Side-chain preferences of a nanobody against a bacteriophage protein

A tryptophan stood out in the binding site on the target, a bacteriophage protein, as the only site residue on a helix. The rest of the site consisted of strands and loops that mixed hydrophobic side chains with acidic ones and several glycines. All structures and binding effects described here were model predictions, and experiments might show something different.

Target sequence, possibly a single domain of the protein: MYQYSFGNIDDDCDGPTIGGVEEFRSARWLIGRCGAEAFDAIEIGGLMFVNDGIAEPCTEPDDVPAFYSVYLHYADGHGHGVDCVGDFAAAERARAYAAQIRDAFGWPITIDRTPA

Starting nanobody sequence: QVQLQESGGGLVQAGGSLRLSCTTSGFTSIIRAVSWFRQAPGEEREFVGAIDWRGGGTYYADSVKGRFTISRDNAKNTFYLQMNSLKTEDTAVYYCAAFARLPGHYPLGGYWGQGTQVTVSS

Modelled complex:
Amino acid sequence: MYQYSFGNIDDDCDGPTIGGVEEFRSARWLIGRCGAEAFDAIEIGGLMFVNDGIAEPCTEPDDVPAFYSVYLHYADGHGHGVDCVGDFAAAERARAYAAQIRDAFGWPITIDRTPA
Amino acid sequence: QVQLQESGGGLVQAGGSLRLSCTTSGFTSIIRAVSWFRQAPGEEREFVGAIDWRGGGTYYADSVKGRFTISRDNAKNTFYLQMNSLKTEDTAVYYCAAFARLPGHYPLGGYWGQGTQVTVSS
Repeated sequence: MYQYSFGNIDDDCDGPTIGGVEEFRSARWLIGRCGAEAFDAIEIGGLMFVNDGIAEPCTEPDDVPAFYSVYLHYADGHGHGVDCVGDFAAAERARAYAAQIRDAFGWPITIDRTPA
Repeated sequence: QVQLQESGGGLVQAGGSLRLSCTTSGFTSIIRAVSWFRQAPGEEREFVGAIDWRGGGTYYADSVKGRFTISRDNAKNTFYLQMNSLKTEDTAVYYCAAFARLPGHYPLGGYWGQGTQVTVSS
């Protein structure tokens, strides 16, 4: 059982279907496993499907996101790059989830690739 | 790295049953979904069914609903496809696939087994 210090995580699944299943959120699980000191930033990125169940980040101005992912950045000496903690069909849901994590842990949202 | 291995394929008479296994190894992240697909010669790969990472949600193509059941052994990293009331049109190579993020990576990846042949004779 993981202990959490941030507010309610939305239990409703409002993500894309991936591999035949709807997406879910795992921030409580990841932070509980690694400890809060393991992370130092939050990122929101858009992804596009390149095949059924396979998605890559949108990196070009003309890329159109199919869904949005929230990532935690590992702090120096604790891991590599990022881990994904949620996928969302709606940009505002991704922003809300990232904001809950920011408010609970104080990590900045350093990259937000959602539309204005 | 995630690796998947199917087993349990073979020759079976129509109306019979067969259970396929998919064993996962090398996984350090949550597997979002484990899915079964099949492909007959000269045809496109067809979705058969899936189970979510919690093990509570199962999903099936219409062509197999009521005949096929997906389950997971929580004591092992093994997923099963129970196939009942088999028909000759179920003849195909069956693949398991896992959809997951690797730690440190942005893409959502798909990881596939080698496939196992199922042949249903009349």

Residues were numbered sequentially along each chain, not by an antibody scheme. The starting nanobody touched the target with all three of its binding loops, CDR1, CDR2 and CDR3. Every mutation was made in the binder, and each step was built on the running best and compared with it.

Step 1. R32H replaced a CDR1 arginine that lay against target F24 and formed a salt bridge with target D87. The variant was predicted to bind more weakly than the running best and was set aside. It could not be placed reliably on the target, so its contacts were unknown. Histidine is shorter than arginine and mostly uncharged at neutral pH, and it probably could not maintain the pairing with the aspartate.

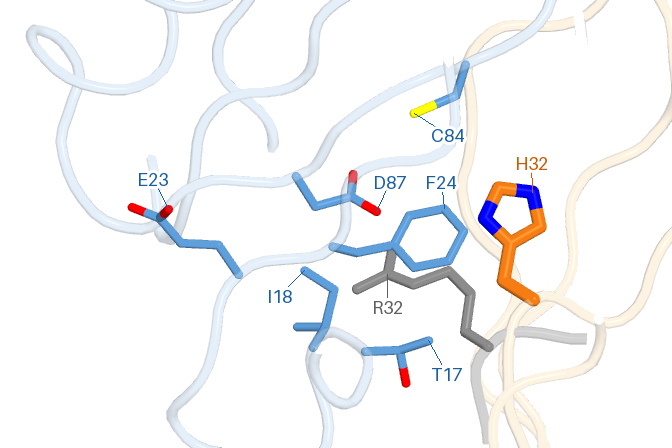
Close-up of R32H, with the old side chain in gray, the new one in orange and target residues, including F24, C84 and D87, in blue. Here and below, any dashes link polar atoms that lie close in one sampled model; the text goes by what most predictions agree on, which may be fewer bonds.

Step 2. Y106L altered a CDR3 tyrosine that sat among target E43, P57, Y71 and V82, with a hydrogen bond to E43 and a backbone hydrogen bond to Y71. Interaction with the target was predicted to be disfavoured, and the tyrosine was kept. No dependable bound structure emerged. Leucine preserves hydrophobic character but has neither the ring nor the hydroxyl, so a loss of both packing and hydrogen bonding was a plausible cause.

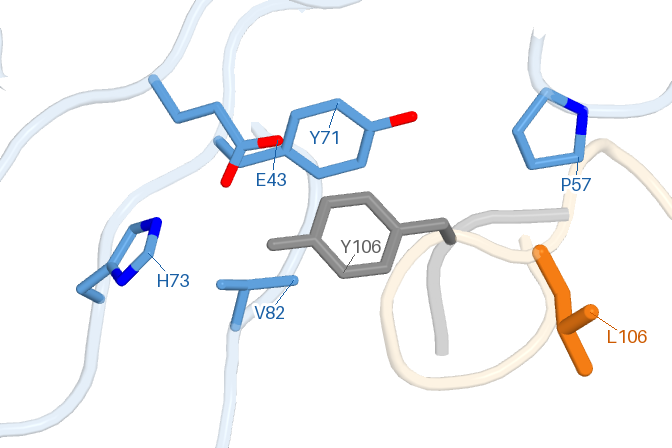
Y106L, shown with target E43, P57, Y71, H73 and V82.

Step 3. Y106F removed only the hydroxyl of the same tyrosine, the group able to donate a hydrogen bond to target E43. Of the two designs, the running best was by far the better predicted binder, and it was retained. The position of the variant on the target was uncertain. The result suggested that an aromatic ring alone was insufficient beside the glutamate, although the contacts did not explain why phenylalanine fared worse than leucine.

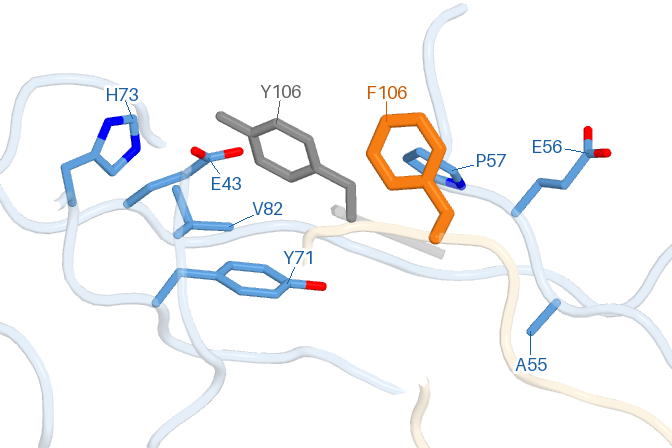
Y106F among target residues that include E43, P57, Y71 and V82.

Step 4. G110I placed a branched hydrophobic side chain at a CDR3 position that had only grazed target I54. With this mutation, predicted binding improved, and the variant became the running best. Binder I110 rested on target G53, a loop glycine whose lack of a side chain probably left room for it. The binder also shifted, and its R32 gained a hydrogen bond to the backbone of target E22, while its A33, S35 and F47 lost their contacts with target V21, G19 and G20, respectively. The benefit may have come from the new packing, the altered seating or both.

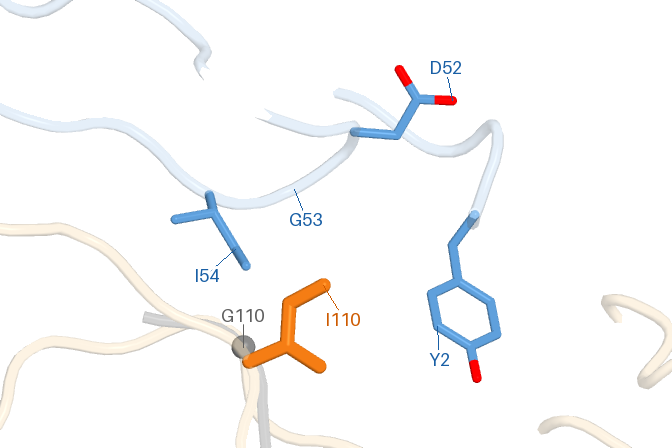
G110I, shown with target Y2, D52, G53 and I54.

Step 5. Y106I, made in the design now carrying I110, replaced the tyrosine that bonded to target E43 and Y71 and also contacted P57 and V82. The mutation greatly weakened modelled binding and was discarded. No trustworthy arrangement of the complex was obtained. Like leucine and phenylalanine, isoleucine cannot offer a side-chain hydrogen bond to the glutamate, and this shared deficiency was the simplest reading of all three results.

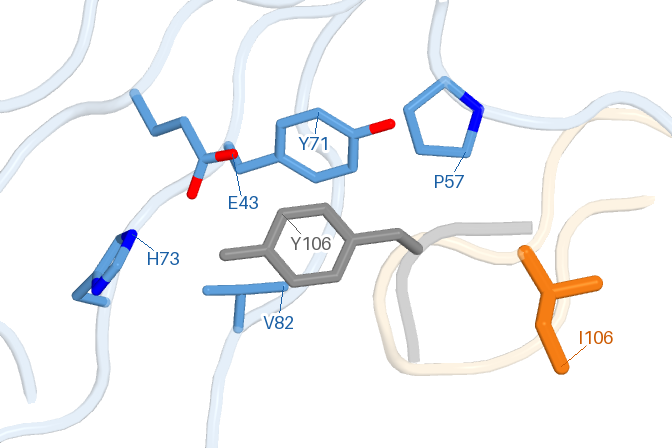
Y106I beside target E43, P57, Y71, H73 and V82.

Step 6. The binder was changed by A50G and I110R together. A50, in CDR2, had no persistent contact with the target, whereas I110 lay on target G53. What followed for predicted binding was impairment, and neither mutation was kept. Binder G50 likewise had no regular partner, while R110 still covered target G53 and formed a main-chain hydrogen bond with it. These contacts did not account for the decline. A charged group may have suited position 110 poorly, or glycine may have loosened CDR2, but the two effects were not separated.

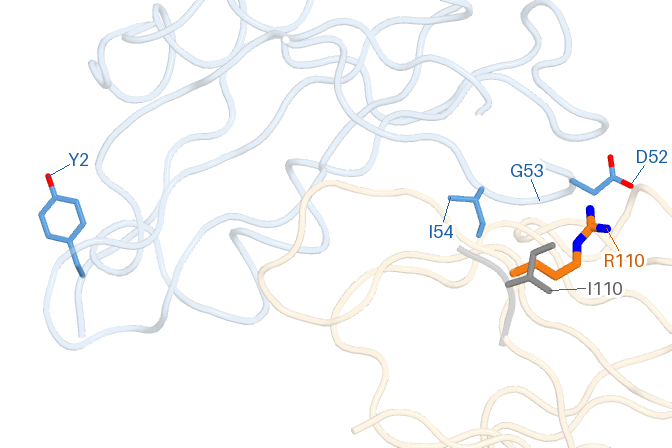
I110R, shown with target Y2, D52, G53 and I54.

Step 7. F99Y added a hydroxyl to a CDR3 phenylalanine that touched target G53 in the running best. The variant was expected to bind on par with that design and was not adopted. The binder moved somewhat, and its Y99 lay against target G19 instead. Trading contact with one loop glycine for contact with another was apparently an even exchange, and the hydroxyl found no hydrogen-bond partner on the target.

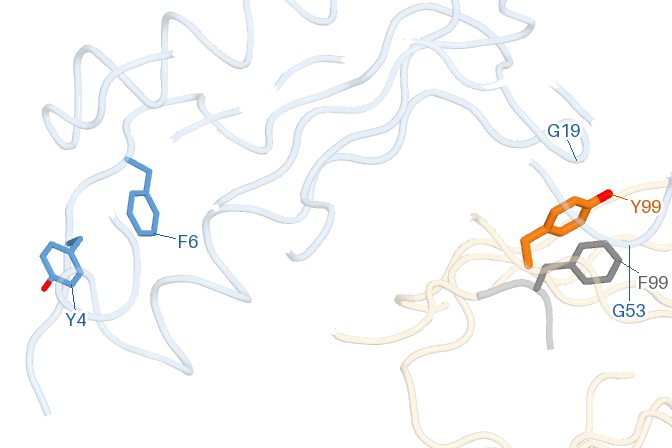
F99Y with target Y4, F6, G19 and G53.

Step 8. W53R and G109L were introduced together. Binder W53, in CDR2, had leaned on target F24, and G109, in CDR3, had made only glancing contact with target G53 and I54. Interaction was computed to be favoured, and both mutations joined I110 in the running best. L109 packed against target I54, whereas R53 held no lasting contact. As the binder resettled, its D52 met target F24, its R54 met target W29, and its R101 gained a hydrogen bond to target Y71. Binder I30 left target W29, and binder R32 lost its bond to target E22. The hydrophobic pairing of leucine with isoleucine was an attractive explanation, but neither mutation was tested alone, so the gain belonged to the pair.

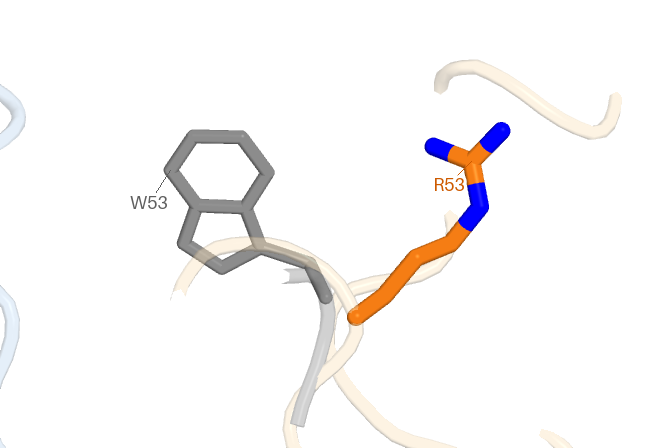
W53R, with the old binder laid onto the new pose and no target residue near enough to be drawn.

Step 9. F99L and G104I changed two CDR3 positions. F99 now contacted target I18 and G19, and G104 shared a backbone-to-backbone hydrogen bond with target V82. Between the variant and the running best, the predictions strongly preferred the latter, which stayed in place. In a shifted complex, binder L99 touched target V21 and F24, and I104 touched target H80 but lacked the bond to V82. Glycine may have allowed a close backbone approach that a branched residue obstructed, although a contribution from F99L could not be excluded.

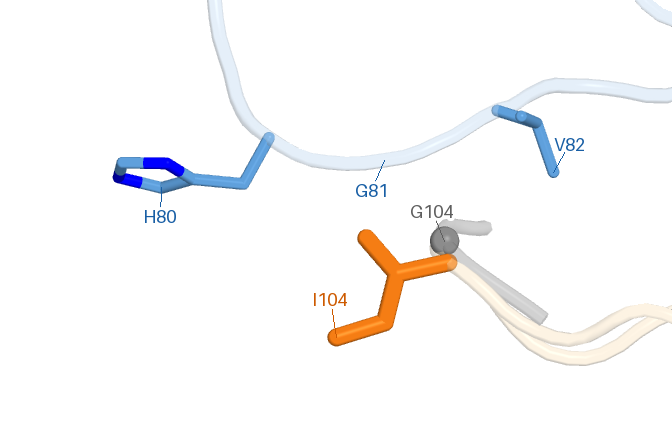
G104I beside target H80, G81 and V82.

Step 10. I110G restored the starting glycine at a position where isoleucine now lay against target F49 and G53 and made a main-chain hydrogen bond with G53. With this mutation, predicted binding weakened sharply, so I110 was retained. Glycine preserved the hydrogen bond but lost both packing contacts. Elsewhere, binder P107 parted from target I54, and binder F47 reached target T17. Together with step 4, this single change indicated that the hydrophobic side chain mattered and that the backbone bond alone could not stand in for it.

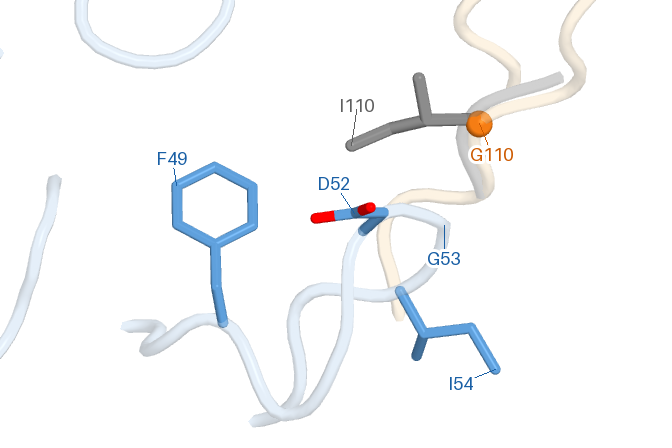
I110G, shown with target F49, D52, G53 and I54.

Step 11. L102I and L108H replaced two CDR3 leucines. L102 only brushed target D83, whereas L108 nestled against target I18 and F67 and paired its backbone with that of target A55. The mutations severely weakened computed binding and were dropped. The variant had no well-defined placement on the target. A polar histidine in the hydrophobic surroundings of position 108 seemed the likelier cause, but the branching of isoleucine at position 102 could also have disturbed the loop.

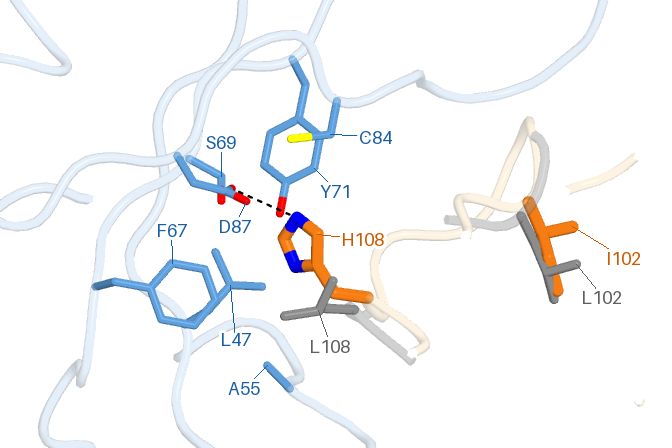
L108H and L102I, with target residues including L47, A55, F67 and Y71.

Step 12. The binder was changed by P103T, at a CDR3 proline in marginal contact with target V82 and D83. No net effect on binding was predicted, and the running best was unchanged. The binder shifted, with T103 settling against target Y74. The rigid proline ring therefore appeared dispensable here, and the new contact brought no evident advantage.

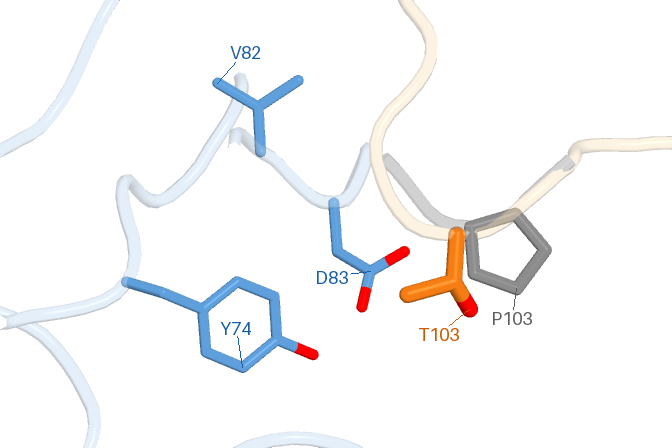
P103T with target Y74, V82 and D83.

Step 13. F99N put a small polar amide in place of the ring that rested on target I18 and G19. The variant was predicted to bind about as well as the running best, which kept its phenylalanine. N99 made no consistent contact, and binder D52 no longer touched target F24. Since both tyrosine and asparagine were tolerated, packing at position 99 probably contributed little. This pointed towards G104I as the cause of the loss in step 9, without proving it.

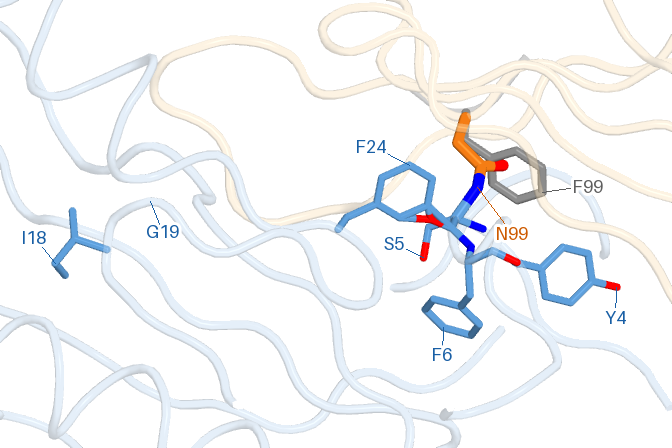
F99N among target residues that include I18, G19 and F24.

Step 14. R101Y replaced a CDR3 arginine that hydrogen-bonded to target S69 and Y71, lay along C84 and formed a salt bridge with D87. The modelled interaction was essentially unaffected in strength, and arginine was retained. After a shift of the binder, Y101 formed hydrogen bonds with target S69 and D87 and packed against C84 and D87, while binder D52 lost contact with target F24. A long side chain with a hydrogen-bonding tip could apparently serve this polar patch even without a positive charge.

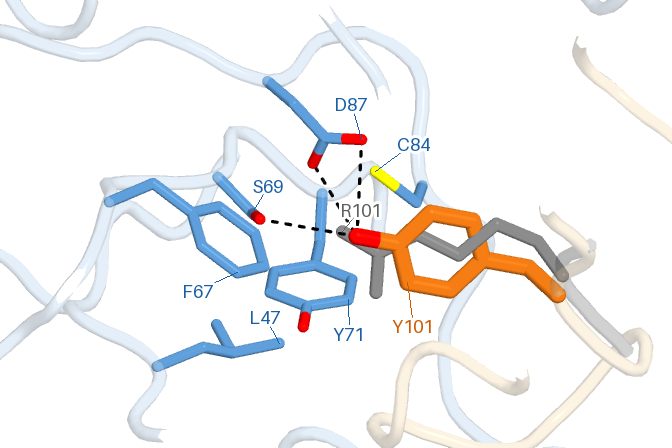
R101Y, with target residues including S69, Y71, C84 and D87.

Step 15. A50H and R101W enlarged two binder residues, the alanine that had no stable target contact and the arginine that engaged target S69, Y71, C84 and D87. Of the two designs, the better predicted binder by a wide margin was the running best, and both mutations were rejected. The variant adopted a different binding orientation, in which H50 touched target W29 and hydrogen-bonded to target D83, and W101 lay on target F24. Tryptophan may have fitted the polar patch less well than arginine or tyrosine, or histidine may have forced the rearrangement. The paired change left this unresolved.

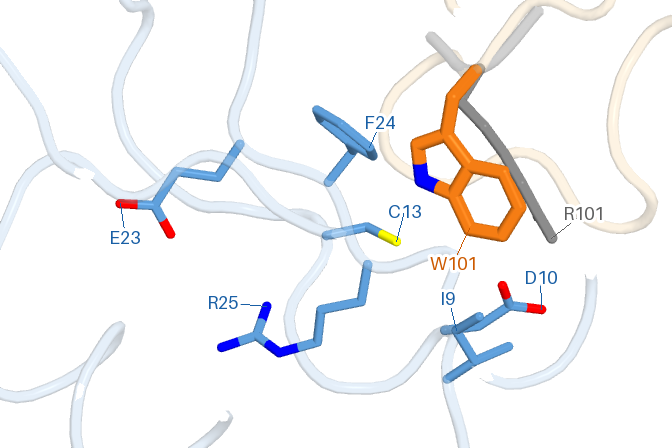
R101W, with the old binder laid onto the new pose and target residues including C13, E23, F24 and R25.

Step 16. H105M exchanged a CDR3 histidine that only skimmed target Y71 and V82. The mutation left predicted binding about the same and was not carried forward. Methionine made equally faint contact with the same two residues, suggesting that this side chain had little part in the interface despite its place between binder G104 and Y106.

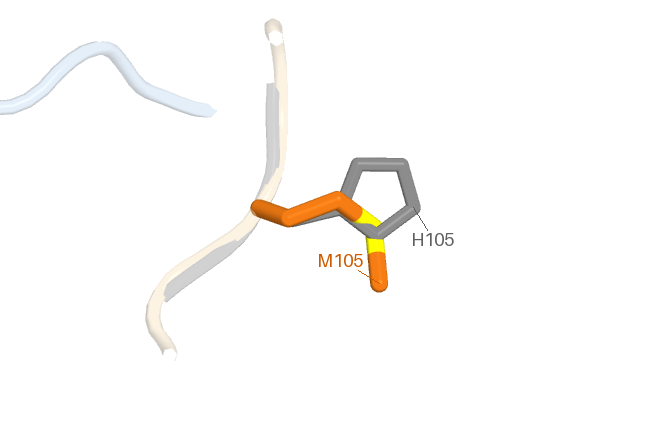
H105M, with no target residue close enough to be drawn.

The best design overall was the one from step 8, which differed from the start by W53R, G109L and G110I. It was predicted to bind far better than the starting nanobody, and its interface was modelled with moderate confidence.

Final nanobody sequence: QVQLQESGGGLVQAGGSLRLSCTTSGFTSIIRAVSWFRQAPGEEREFVGAIDRRGGGTYYADSVKGRFTISRDNAKNTFYLQMNSLKTEDTAVYYCAAFARLPGHYPLLIYWGQGTQVTVSS

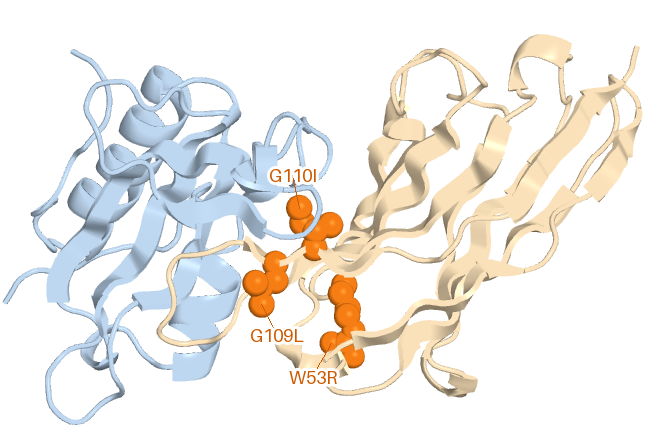
The whole final complex, with the target in pale blue, the binder in pale orange and the side chains that differ from the start as orange spheres.

Taken together, the predictions favoured an interface carried mainly by CDR3. They called for tyrosine at binder position 106, with its ring among target P57, Y71 and V82 and its hydroxyl available to E43. At position 101 they accepted a long hydrogen-bond donor, arginine or tyrosine, facing target S69 and D87. They also favoured a hydrophobic run of binder L108, L109 and I110 over target I18, F67, I54, F49 and G53, although only I110 was supported by single mutations. Backbone hydrogen bonds from binder G104, L108 and I110 to target V82, A55 and G53 accompanied this packing. Outside CDR3, arginine was preferred to histidine at position 32 in the starting design, and in the final design binder D52 and R54 covered target F24 and W29.

The predictions argued against putting phenylalanine, leucine or isoleucine at binder position 106, and against removing the side chain at 110. G104I, L108H, I110R and R101W also warranted caution, though each was seen only alongside a second mutation that may have shared the blame. Positions 99, 103 and 105 tolerated the single substitutions tried and appeared to offer the most freedom, with no predicted gain in binding.